# Editing a helical minibinder against telomeric repeat-binding factor 2

A phenylalanine in a surface loop offers this site's most distinctive feature, an oily ring amid polar neighbours. The target was telomeric repeat-binding factor 2, and the binder was a small helical protein of 67 residues. Every structure here, and every gain, loss or tie, was computed rather than measured.

Target sequence: MKKKILSMLLVGTMALSMTACGSGKESGVSEAEYDKVVKERDQYKEELEEIKKKEEESKETKEFKVGETWEVDGKFKVTVNSVIATDYRNQFDESNPAAVYVINYTYENIGLKEDLYVNFESKVVDNAGKVASSYPGDTEKYPESVPTGAFCEAEVTIGVENAGSFKDYVSIYDDDYNEYSAIFNLEVQ

Starting binder sequence: NILEKIIKEAVKPLNLDDKEKEQLYNYLKHKVYKVFYKKGGGVDPEVYIKYIIDNADKILIKIEKKQ

A model of the two together, with the target as the first chain:
Amino acid sequence: MKKKILSMLLVGTMALSMTACGSGKESGVSEAEYDKVVKERDQYKEELEEIKKKEEESKETKEFKVGETWEVDGKFKVTVNSVIATDYRNQFDESNPAAVYVINYTYENIGLKEDLYVNFESKVVDNAGKVASSYPGDTEKYPESVPTGAFCEAEVTIGVENAGSFKDYVSIYDDDYNEYSAIFNLEVQ
Amino acid sequence: NILEKIIKEAVKPLNLDDKEKEQLYNYLKHKVYKVFYKKGGGVDPEVYIKYIIDNADKILIKIEKKQ
């Protein structure tokens, strides 16, 4: 779409061919036709600048705490509802985390045409800056893909080597493949 | 869903008590979802089957050591 708009602007500009002031029969382009093409070119330039500005704003990473909602207008919203520490341990998992946290969160597909799936377990950094991983917990609230207008409440379980607060990095793509990123600064309530 | 049924049927005949079966089910489900992490949903059964085939001996060794 952006390339088509730019191509139309270039074609319109080239088609004007600045041959003469609008009084000559040889010009082939009236002053009114020239003014129309220039106005359309300027409108396209303004539209491109607005698109560029929105792209820069969409790339800005925002930070949230438990209870705060990350919303991208007209597209989606995500909220971490609670963070709870658990004594649950799985005998088949050989890791020995210092703490295991259950993250309860909700996401809503407000206006994306594609189904929305939000995962809180893929990119977690613990209190000492060490990458943490998902843990095989005992929750039954799994994240699911949701269509436009639907929401999902989900739980994921994380094991950390260093107990305390942690950061959860979340990325969501819209229908045009623009990436939106947020950092959730999380701790037990 | 179909993958959770497959995992339950794979765990069912094992010589484990109910709590051990529940924990093995949760562990395998966790591993399957970790492999099938995708934007927009859907779990491909072929990827799950490949994971089980590729890791079957590791899973069985863990089960035997627990007994």
């Amino acid at each position: 779409m952006k390339k088509k708009i730019l191509s139309m602007l270039l074609v319109g500009t080239m088609a004007l061919s600045m041959t003469a002031c609008g009084s000559g029969k040889e010009s082939g382009v009236s002053e009114a036709e020239y003014d129309k093409v220039v106005k359309e070119r300027d409108q396209y330039k303004e539209e491109l600048e607005e698109i560029k500005k929105k792209e820069e704003e969409s790339k800005e990473t925002k930070e949230f705490k438990v209870g705060e909602t990350w919303e991208v207008d007209g597209k989606f919203k995500v909220t971490v509802n609670s963070v709870i520490a658990t004594d649950y341990r799985n005998q088949f998992d050989e890791s020995n985390p210092a703490a295991v946290y259950v993250i309860n969160y909700t996401y809503e597909n407000i206006g994306l045409k594609e189904d929305l799936y939000v995962n809180f377990e893929s990119k977690v950094v613990d209190n000492a800056g060490k990458v943490a991983s998902s843990y095989p917990g005992d929750t039954e609230k799994y994240p699911e893909s949701v269509p436009t207008g639907a929401f999902c409440e989900a739980e994921v379980t994380i094991g950390v080597e260093n107990a305390g607060s942690f950061k959860d990095y979340v990325s969501i793509y819209d229908d045009d493949y623009n990436e939106y990123s947020a950092i959730f600064n999380l701790e037990v309530q | 869903n179909i993958l959770e049924k497959i995992i339950k049927e794979a765990v069912k005949p094992l010589n484990l008590d109910d709590k051990e079966k529940e924990q093995l089910y949760n562990y395998l489900k966790h591993k399957v979802y970790k492999v099938f992490y995708k934007k927009g949903g859907g779990v491909d059964p072929e990827v799950y089957i490949k994971y089980i085939i590729d890791n079957a001996d590791k899973i069985l060794i863990k089960i035997e050591k627990k007994q």

Initially, the binder's second helix ran from the target's Phe92 past Pro136 to Tyr142 and Tyr117, while its third helix touched Gln91 and Glu94. Each step edited the best design so far and was compared with it.

## Step 1: Arginine in place of Glu20, glutamate in place of Leu24

Arginine in place of Glu20 and glutamate in place of Leu24, against this target: probable severe impairment. In the second helix, Glu20 had grazed the target's Gln91 and Phe92, and Leu24 had rested against Phe92. The variant had no reliable placement and was dropped. Putting a charge against that ring plausibly hurt, though neither edit was tested alone.

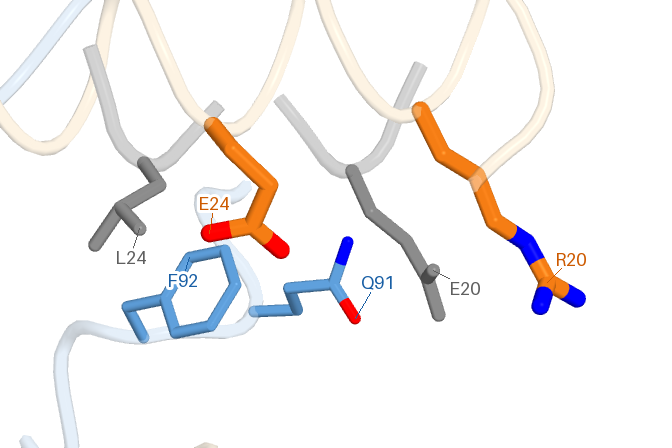
Arginine 20 and glutamate 24 overlaid on the earlier pose near Gln91 and Phe92, with old side chains gray, new ones orange and target residues blue. Dashes in these pictures mark polar contacts in a single prediction; a bond that most other predictions lack is treated as absent in the text.

## Step 2: Proline in place of Lys29, phenylalanine in place of Tyr37

For proline in place of Lys29 with phenylalanine in place of Tyr37, predicted binding worsened sharply. Lys29 had hydrogen-bonded to the target's Tyr142, and Tyr37 had leaned on its Tyr117. No trustworthy pose emerged, and both edits were discarded. Proline disrupts helical hydrogen bonding, making it the likelier, unproven culprit.

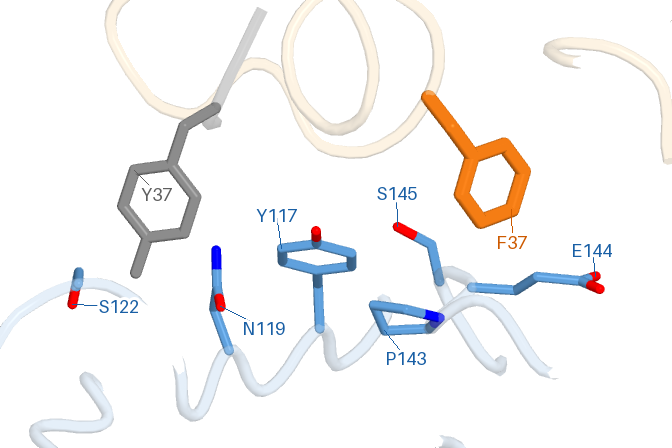
Phenylalanine in place of Tyr37, overlaid on the earlier pose near the target's Tyr117 and Pro143.

## Step 3: Leucine in place of Glu20, glycine in place of Tyr37

The variant with leucine in place of Glu20 and glycine in place of Tyr37 roughly matched the best design so far in predicted affinity. Leucine settled against the target's Gln91 and Phe92, while glycine gave up the Tyr117 contact. These changes may have cancelled, or neither mattered much. The starting design stayed.

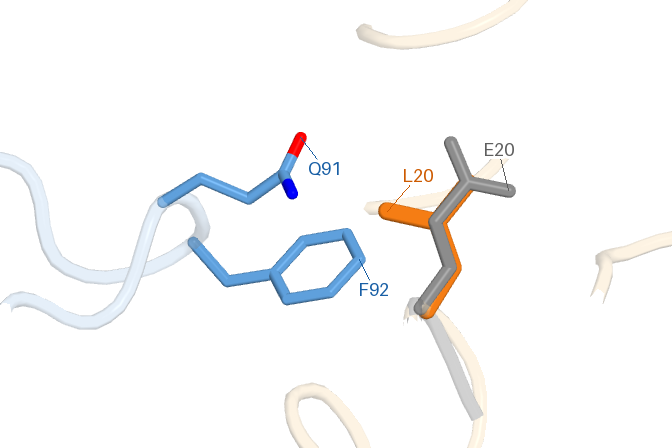
Leucine in place of Glu20, beside the target's Gln91 and Phe92.

## Step 4: Aspartate in place of Gln23, leucine in place of Tyr48

Next came aspartate in place of Gln23 and leucine in place of Tyr48; predicted affinity improved. Gln23, in the second helix, had hydrogen-bonded to the target's Gln91 and the backbone of Arg89. Aspartate lost the Arg89 bond, kept those to Asn90 and Gln91, and added one to Tyr88. A short carboxylate, a good hydrogen-bond acceptor, may suit this polar loop.

Position 48, in the third helix, made no lasting target contact either way. The pose also shifted: the binder's Asn26 met the target's Asp138, Lys29 traded its Tyr142 bond for the Thr139 backbone, and Tyr37 left Tyr117. Credit could not be divided, and both edits were kept.

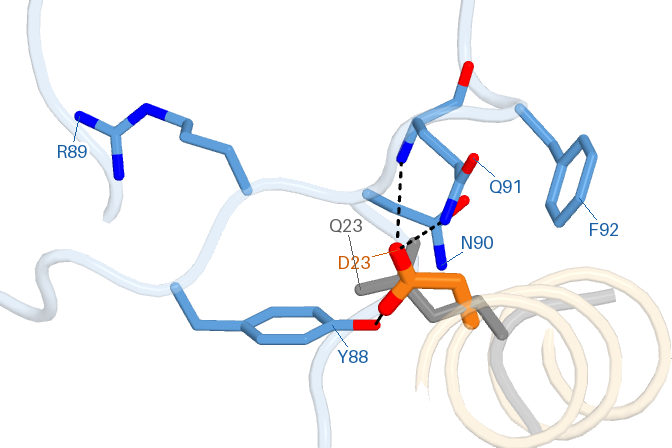
Aspartate in place of Gln23, among the target's Tyr88, Asn90, Gln91 and Phe92.

## Step 5: Histidine in place of Tyr33

Histidine in place of Tyr33, against this target: probable improvement. Both rings, in the second helix, lay against the target's Tyr142, but with histidine the binder's Tyr37 regained Tyr117. The smaller ring perhaps let the helix seat better. Histidine was carried forward.

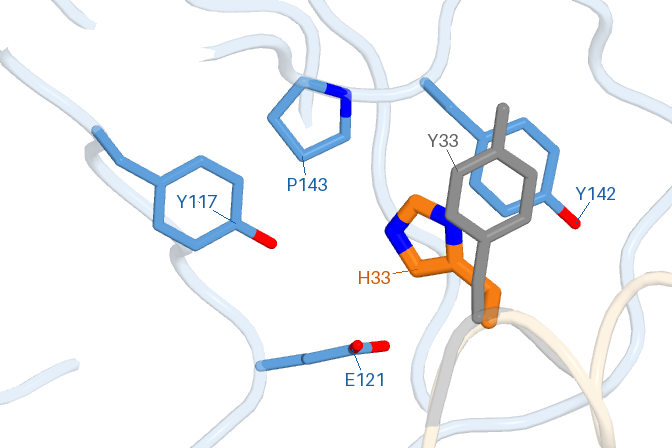
Histidine in place of Tyr33, near the target's Tyr142 and Tyr117.

## Step 6: Glycine in place of Tyr37

With glycine in place of Tyr37, modelled binding improved. Glycine only brushed the target's Tyr117, Pro143 and Glu144, but the binder's Lys38 now lay against Tyr117 and hydrogen-bonded through its backbone to Ser145. The binder's Tyr27 also gained contact with Pro136.

Removing bulk may have let the helix approach more closely, and glycine was kept. It had brought no net gain in step 3, so its value apparently depended on the surrounding sequence.

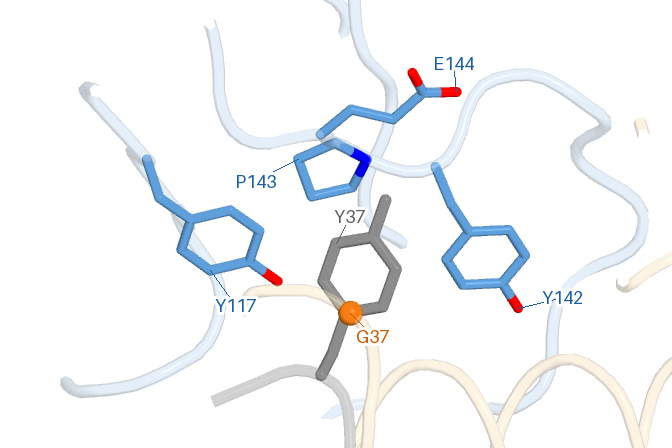
Glycine in place of Tyr37, facing the target's Tyr117, Pro143 and Glu144.

## Step 7: Valine in place of Glu4, arginine in place of Asn26

The variant with valine in place of Glu4 and arginine in place of Asn26 fell below the best design so far in predicted affinity. Valine removed a like-charge pairing between the first helix and the target's Glu140, and arginine formed a salt bridge with Asp138. However, Asn26's hydrogen bond to Tyr88 vanished, the binder's Asp23 lost some loop contacts, and its Glu22 approached the similarly charged Asp138. These costs seemingly outweighed the attractive electrostatics, and neither edit survived.

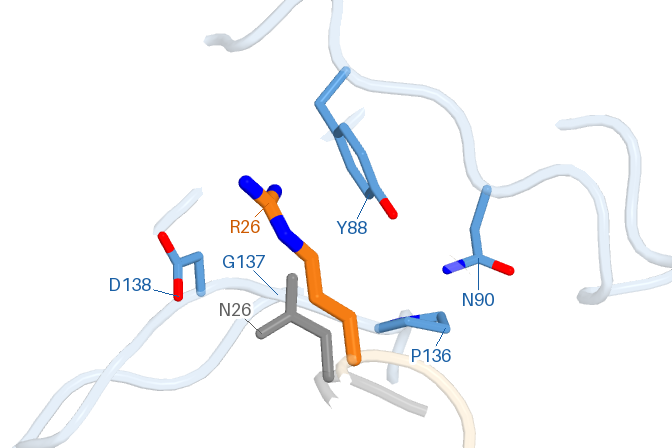
Arginine in place of Asn26, near the target's Tyr88 and Asp138.

## Step 8: Tyrosine in place of Glu20, arginine in place of Lys62

Tyrosine went in place of Glu20, and arginine in place of Lys62; computed affinity worsened. Tyrosine made fuller contact with the target's Gln91 and Phe92, while arginine preserved the third helix's salt bridge to Glu94. The contacts did not explain the decline. Both edits were dropped.

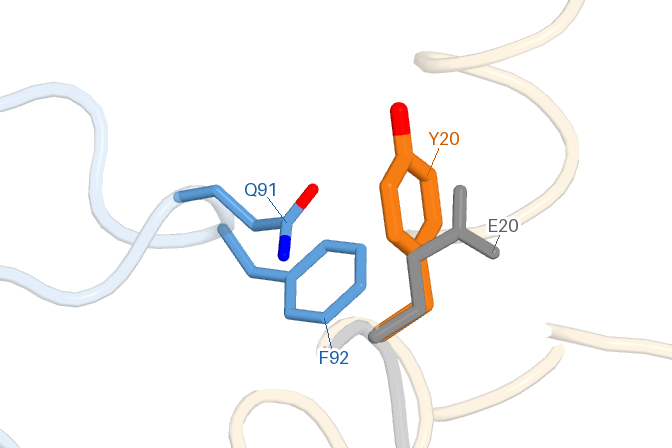
Tyrosine in place of Glu20, beside the target's Gln91 and Phe92.

## Step 9: Threonine in place of Ile59

Threonine in place of Ile59, against this target: probable impairment. Both side chains reached the target's Phe92 from the third helix, but threonine, smaller and more polar, presumably covered the ring less well. Isoleucine stayed.

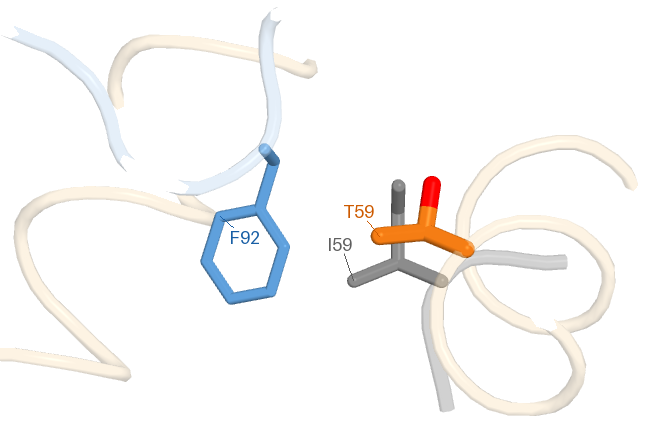
Threonine in place of Ile59, next to the target's Phe92.

## Step 10: Tryptophan in place of Tyr25, glutamate in place of His30

For tryptophan in place of Tyr25 with glutamate in place of His30, predicted binding deteriorated greatly. In the second helix, Tyr25 had skimmed the target's Glu140, while His30 had covered Ser134, Tyr135 and Pro136. The variant could not be placed with confidence and was rejected. Swapping a ring for a negative charge on an acidic target was a plausible cause, although tryptophan may have contributed.

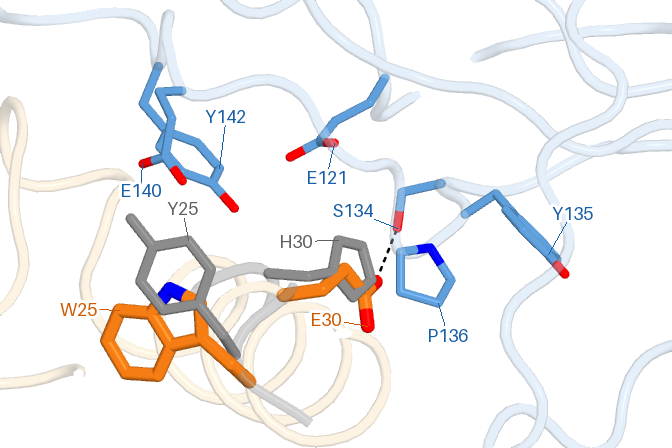
Glutamate in place of His30 and tryptophan in place of Tyr25, overlaid on the earlier pose near the target's Ser134, Tyr135, Pro136 and Glu140.

## Step 11: Valine in place of Ala10, phenylalanine in place of His30

The variant with valine in place of Ala10 and phenylalanine in place of His30 exceeded the best design so far in predicted affinity. Position 10, in the first helix, stayed off the interface. Phenylalanine covered the same target residues as histidine, and its less polar ring may have suited Tyr135 and Pro136 better. The binder's Glu4 also ceased crowding Glu140, while contacts with Gly137 and Thr139 lapsed. Both edits were kept, their separate effects unknown.

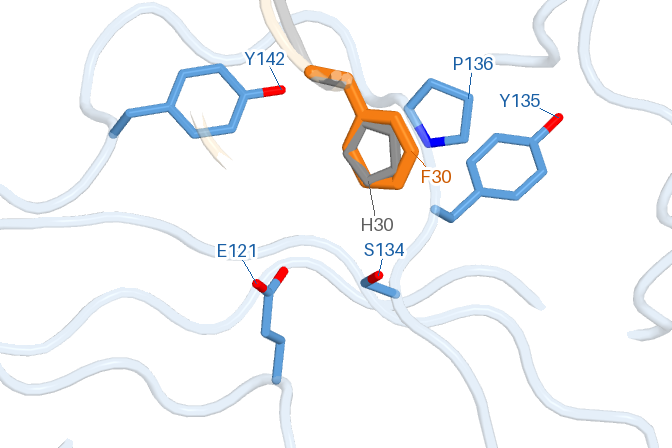
Phenylalanine in place of His30, against the target's Ser134, Tyr135 and Pro136.

## Step 12: Aspartate in place of Asn15 and Lys19

Aspartate went in place of both Asn15 and Lys19; predicted affinity was maintained. Position 15, in a binder loop, had no persistent target contact. At 19, faint contacts with the target's Tyr88, Arg89 and Gln91 dwindled to Gln91 alone. Both positions seemed peripheral, and neither edit was adopted.

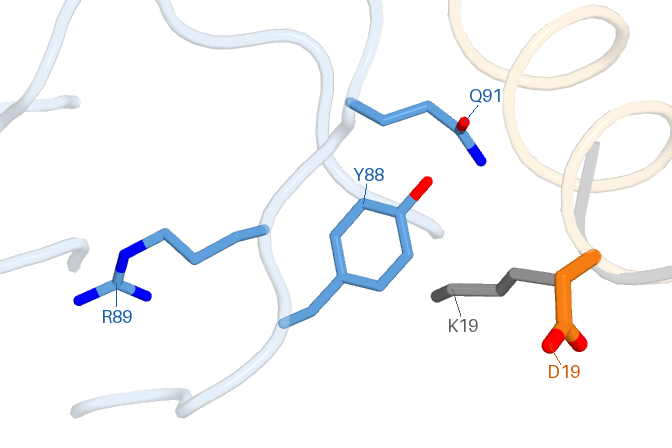
Aspartate in place of Lys19, near the target's Tyr88, Arg89 and Gln91.

## Step 13: Alanine in place of Lys65, arginine in place of Lys66

Alanine in place of Lys65 and arginine in place of Lys66, against this target: probably a wash. Neither lysine, at the third helix's end, was holding the target by this stage. Alanine added no contact, and arginine merely grazed the target's Gln91. The lysines stayed.

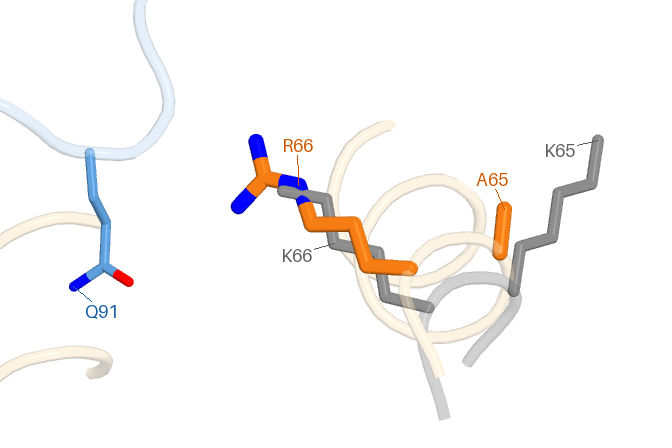
Alanine in place of Lys65 and arginine in place of Lys66, with the target's Gln91.

## Step 14: Proline in place of Lys38

With proline in place of Lys38, modelled binding worsened. The backbone hydrogen bond to the target's Ser145 disappeared, and firm contact with Tyr117 became a light touch. Proline lacks both lysine's reach and a backbone amide hydrogen, either of which could explain this. Lysine was retained.

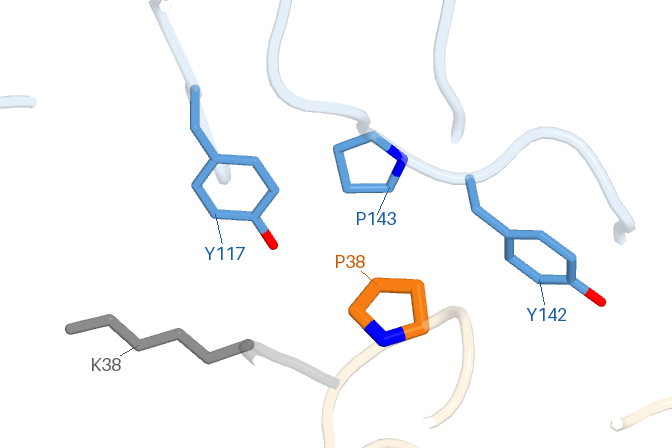
Proline in place of Lys38 near the target's Tyr117, Tyr142 and Pro143, with the old binder overlaid on the new pose.

## Step 15: Aspartate in place of Lys19, proline in place of Lys38

The variant with aspartate in place of Lys19 and proline in place of Lys38 fell far below the best design so far in predicted affinity. Aspartate again just brushed the target's Gln91. Proline lost Ser145 and now Tyr117 entirely, while the binder's Tyr27 exchanged Pro136 for Asp93. An edit tolerated in step 12 thus appeared costly once the helix's far end was loosened. Neither was kept.

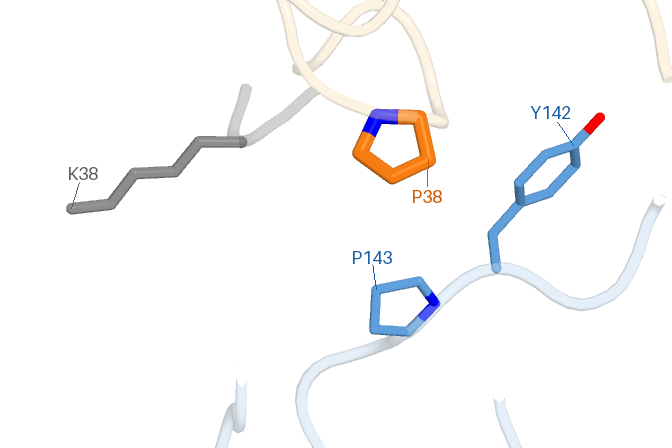
Proline in place of Lys38 near the target's Tyr142 and Pro143, with the old binder overlaid on the new pose.

## Step 16: Glycine in place of Ile59

Glycine went in place of Ile59; computed affinity dropped steeply. Contact with the target's Phe92 vanished, and a new salt bridge from the binder's Lys29 to Glu140 did not compensate. Together with threonine's milder loss, this suggested a need for hydrophobic bulk, though glycine may also have destabilized the helix. Isoleucine remained.

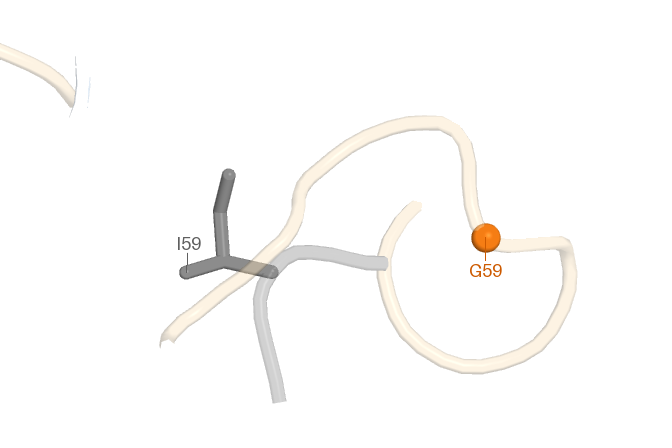
Glycine in place of Ile59, with the old binder overlaid on the new pose and no target residue close enough to draw.

## What this target wants from a binder

The best design overall came from step 11, carrying Val10, Asp23, Phe30, His33, Gly37 and Leu48. It was predicted to bind far better than the start, with a confidently modelled interface.

Final binder sequence: NILEKIIKEVVKPLNLDDKEKEDLYNYLKFKVHKVFGKKGGGVDPEVLIKYIIDNADKILIKIEKKQ

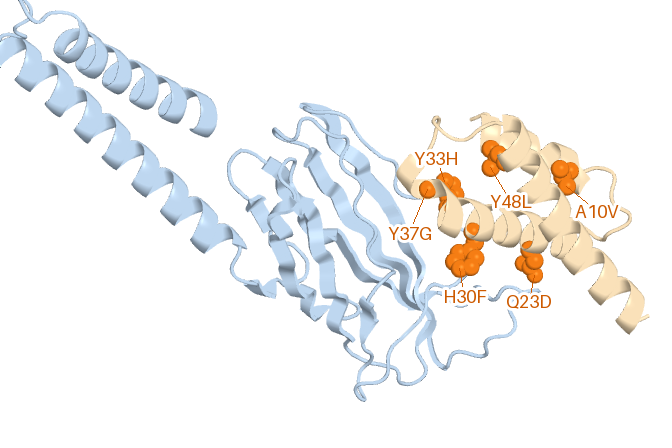
The final complex, with the target pale blue, the binder pale orange and side chains changed from the start as orange spheres.

The predictions favored hydrophobic cover for the target's Phe92, supplied by the binder's Leu24, Tyr27, Ile59 and Ile63, with Ile59 the best supported. Nearby, they favored short hydrogen-bonding side chains, Asp23 and Asn26, facing the target's Tyr88 loop, and retained Lys62 opposite Glu94.

Further along the binder, they favored a nonpolar ring at 30 over the target's Tyr135 and Pro136, a compact ring at 33 against Tyr142, and, in this setting, glycine at 37 so that Lys38 could reach Tyr117 and Ser145.

They disfavored shrinking Ile59 or putting proline at 38 and, on weaker evidence from paired edits, proline at 29 or glutamate at 24 or 30. Neither an extra salt bridge nor more contact at position 20 was enough to improve predicted binding.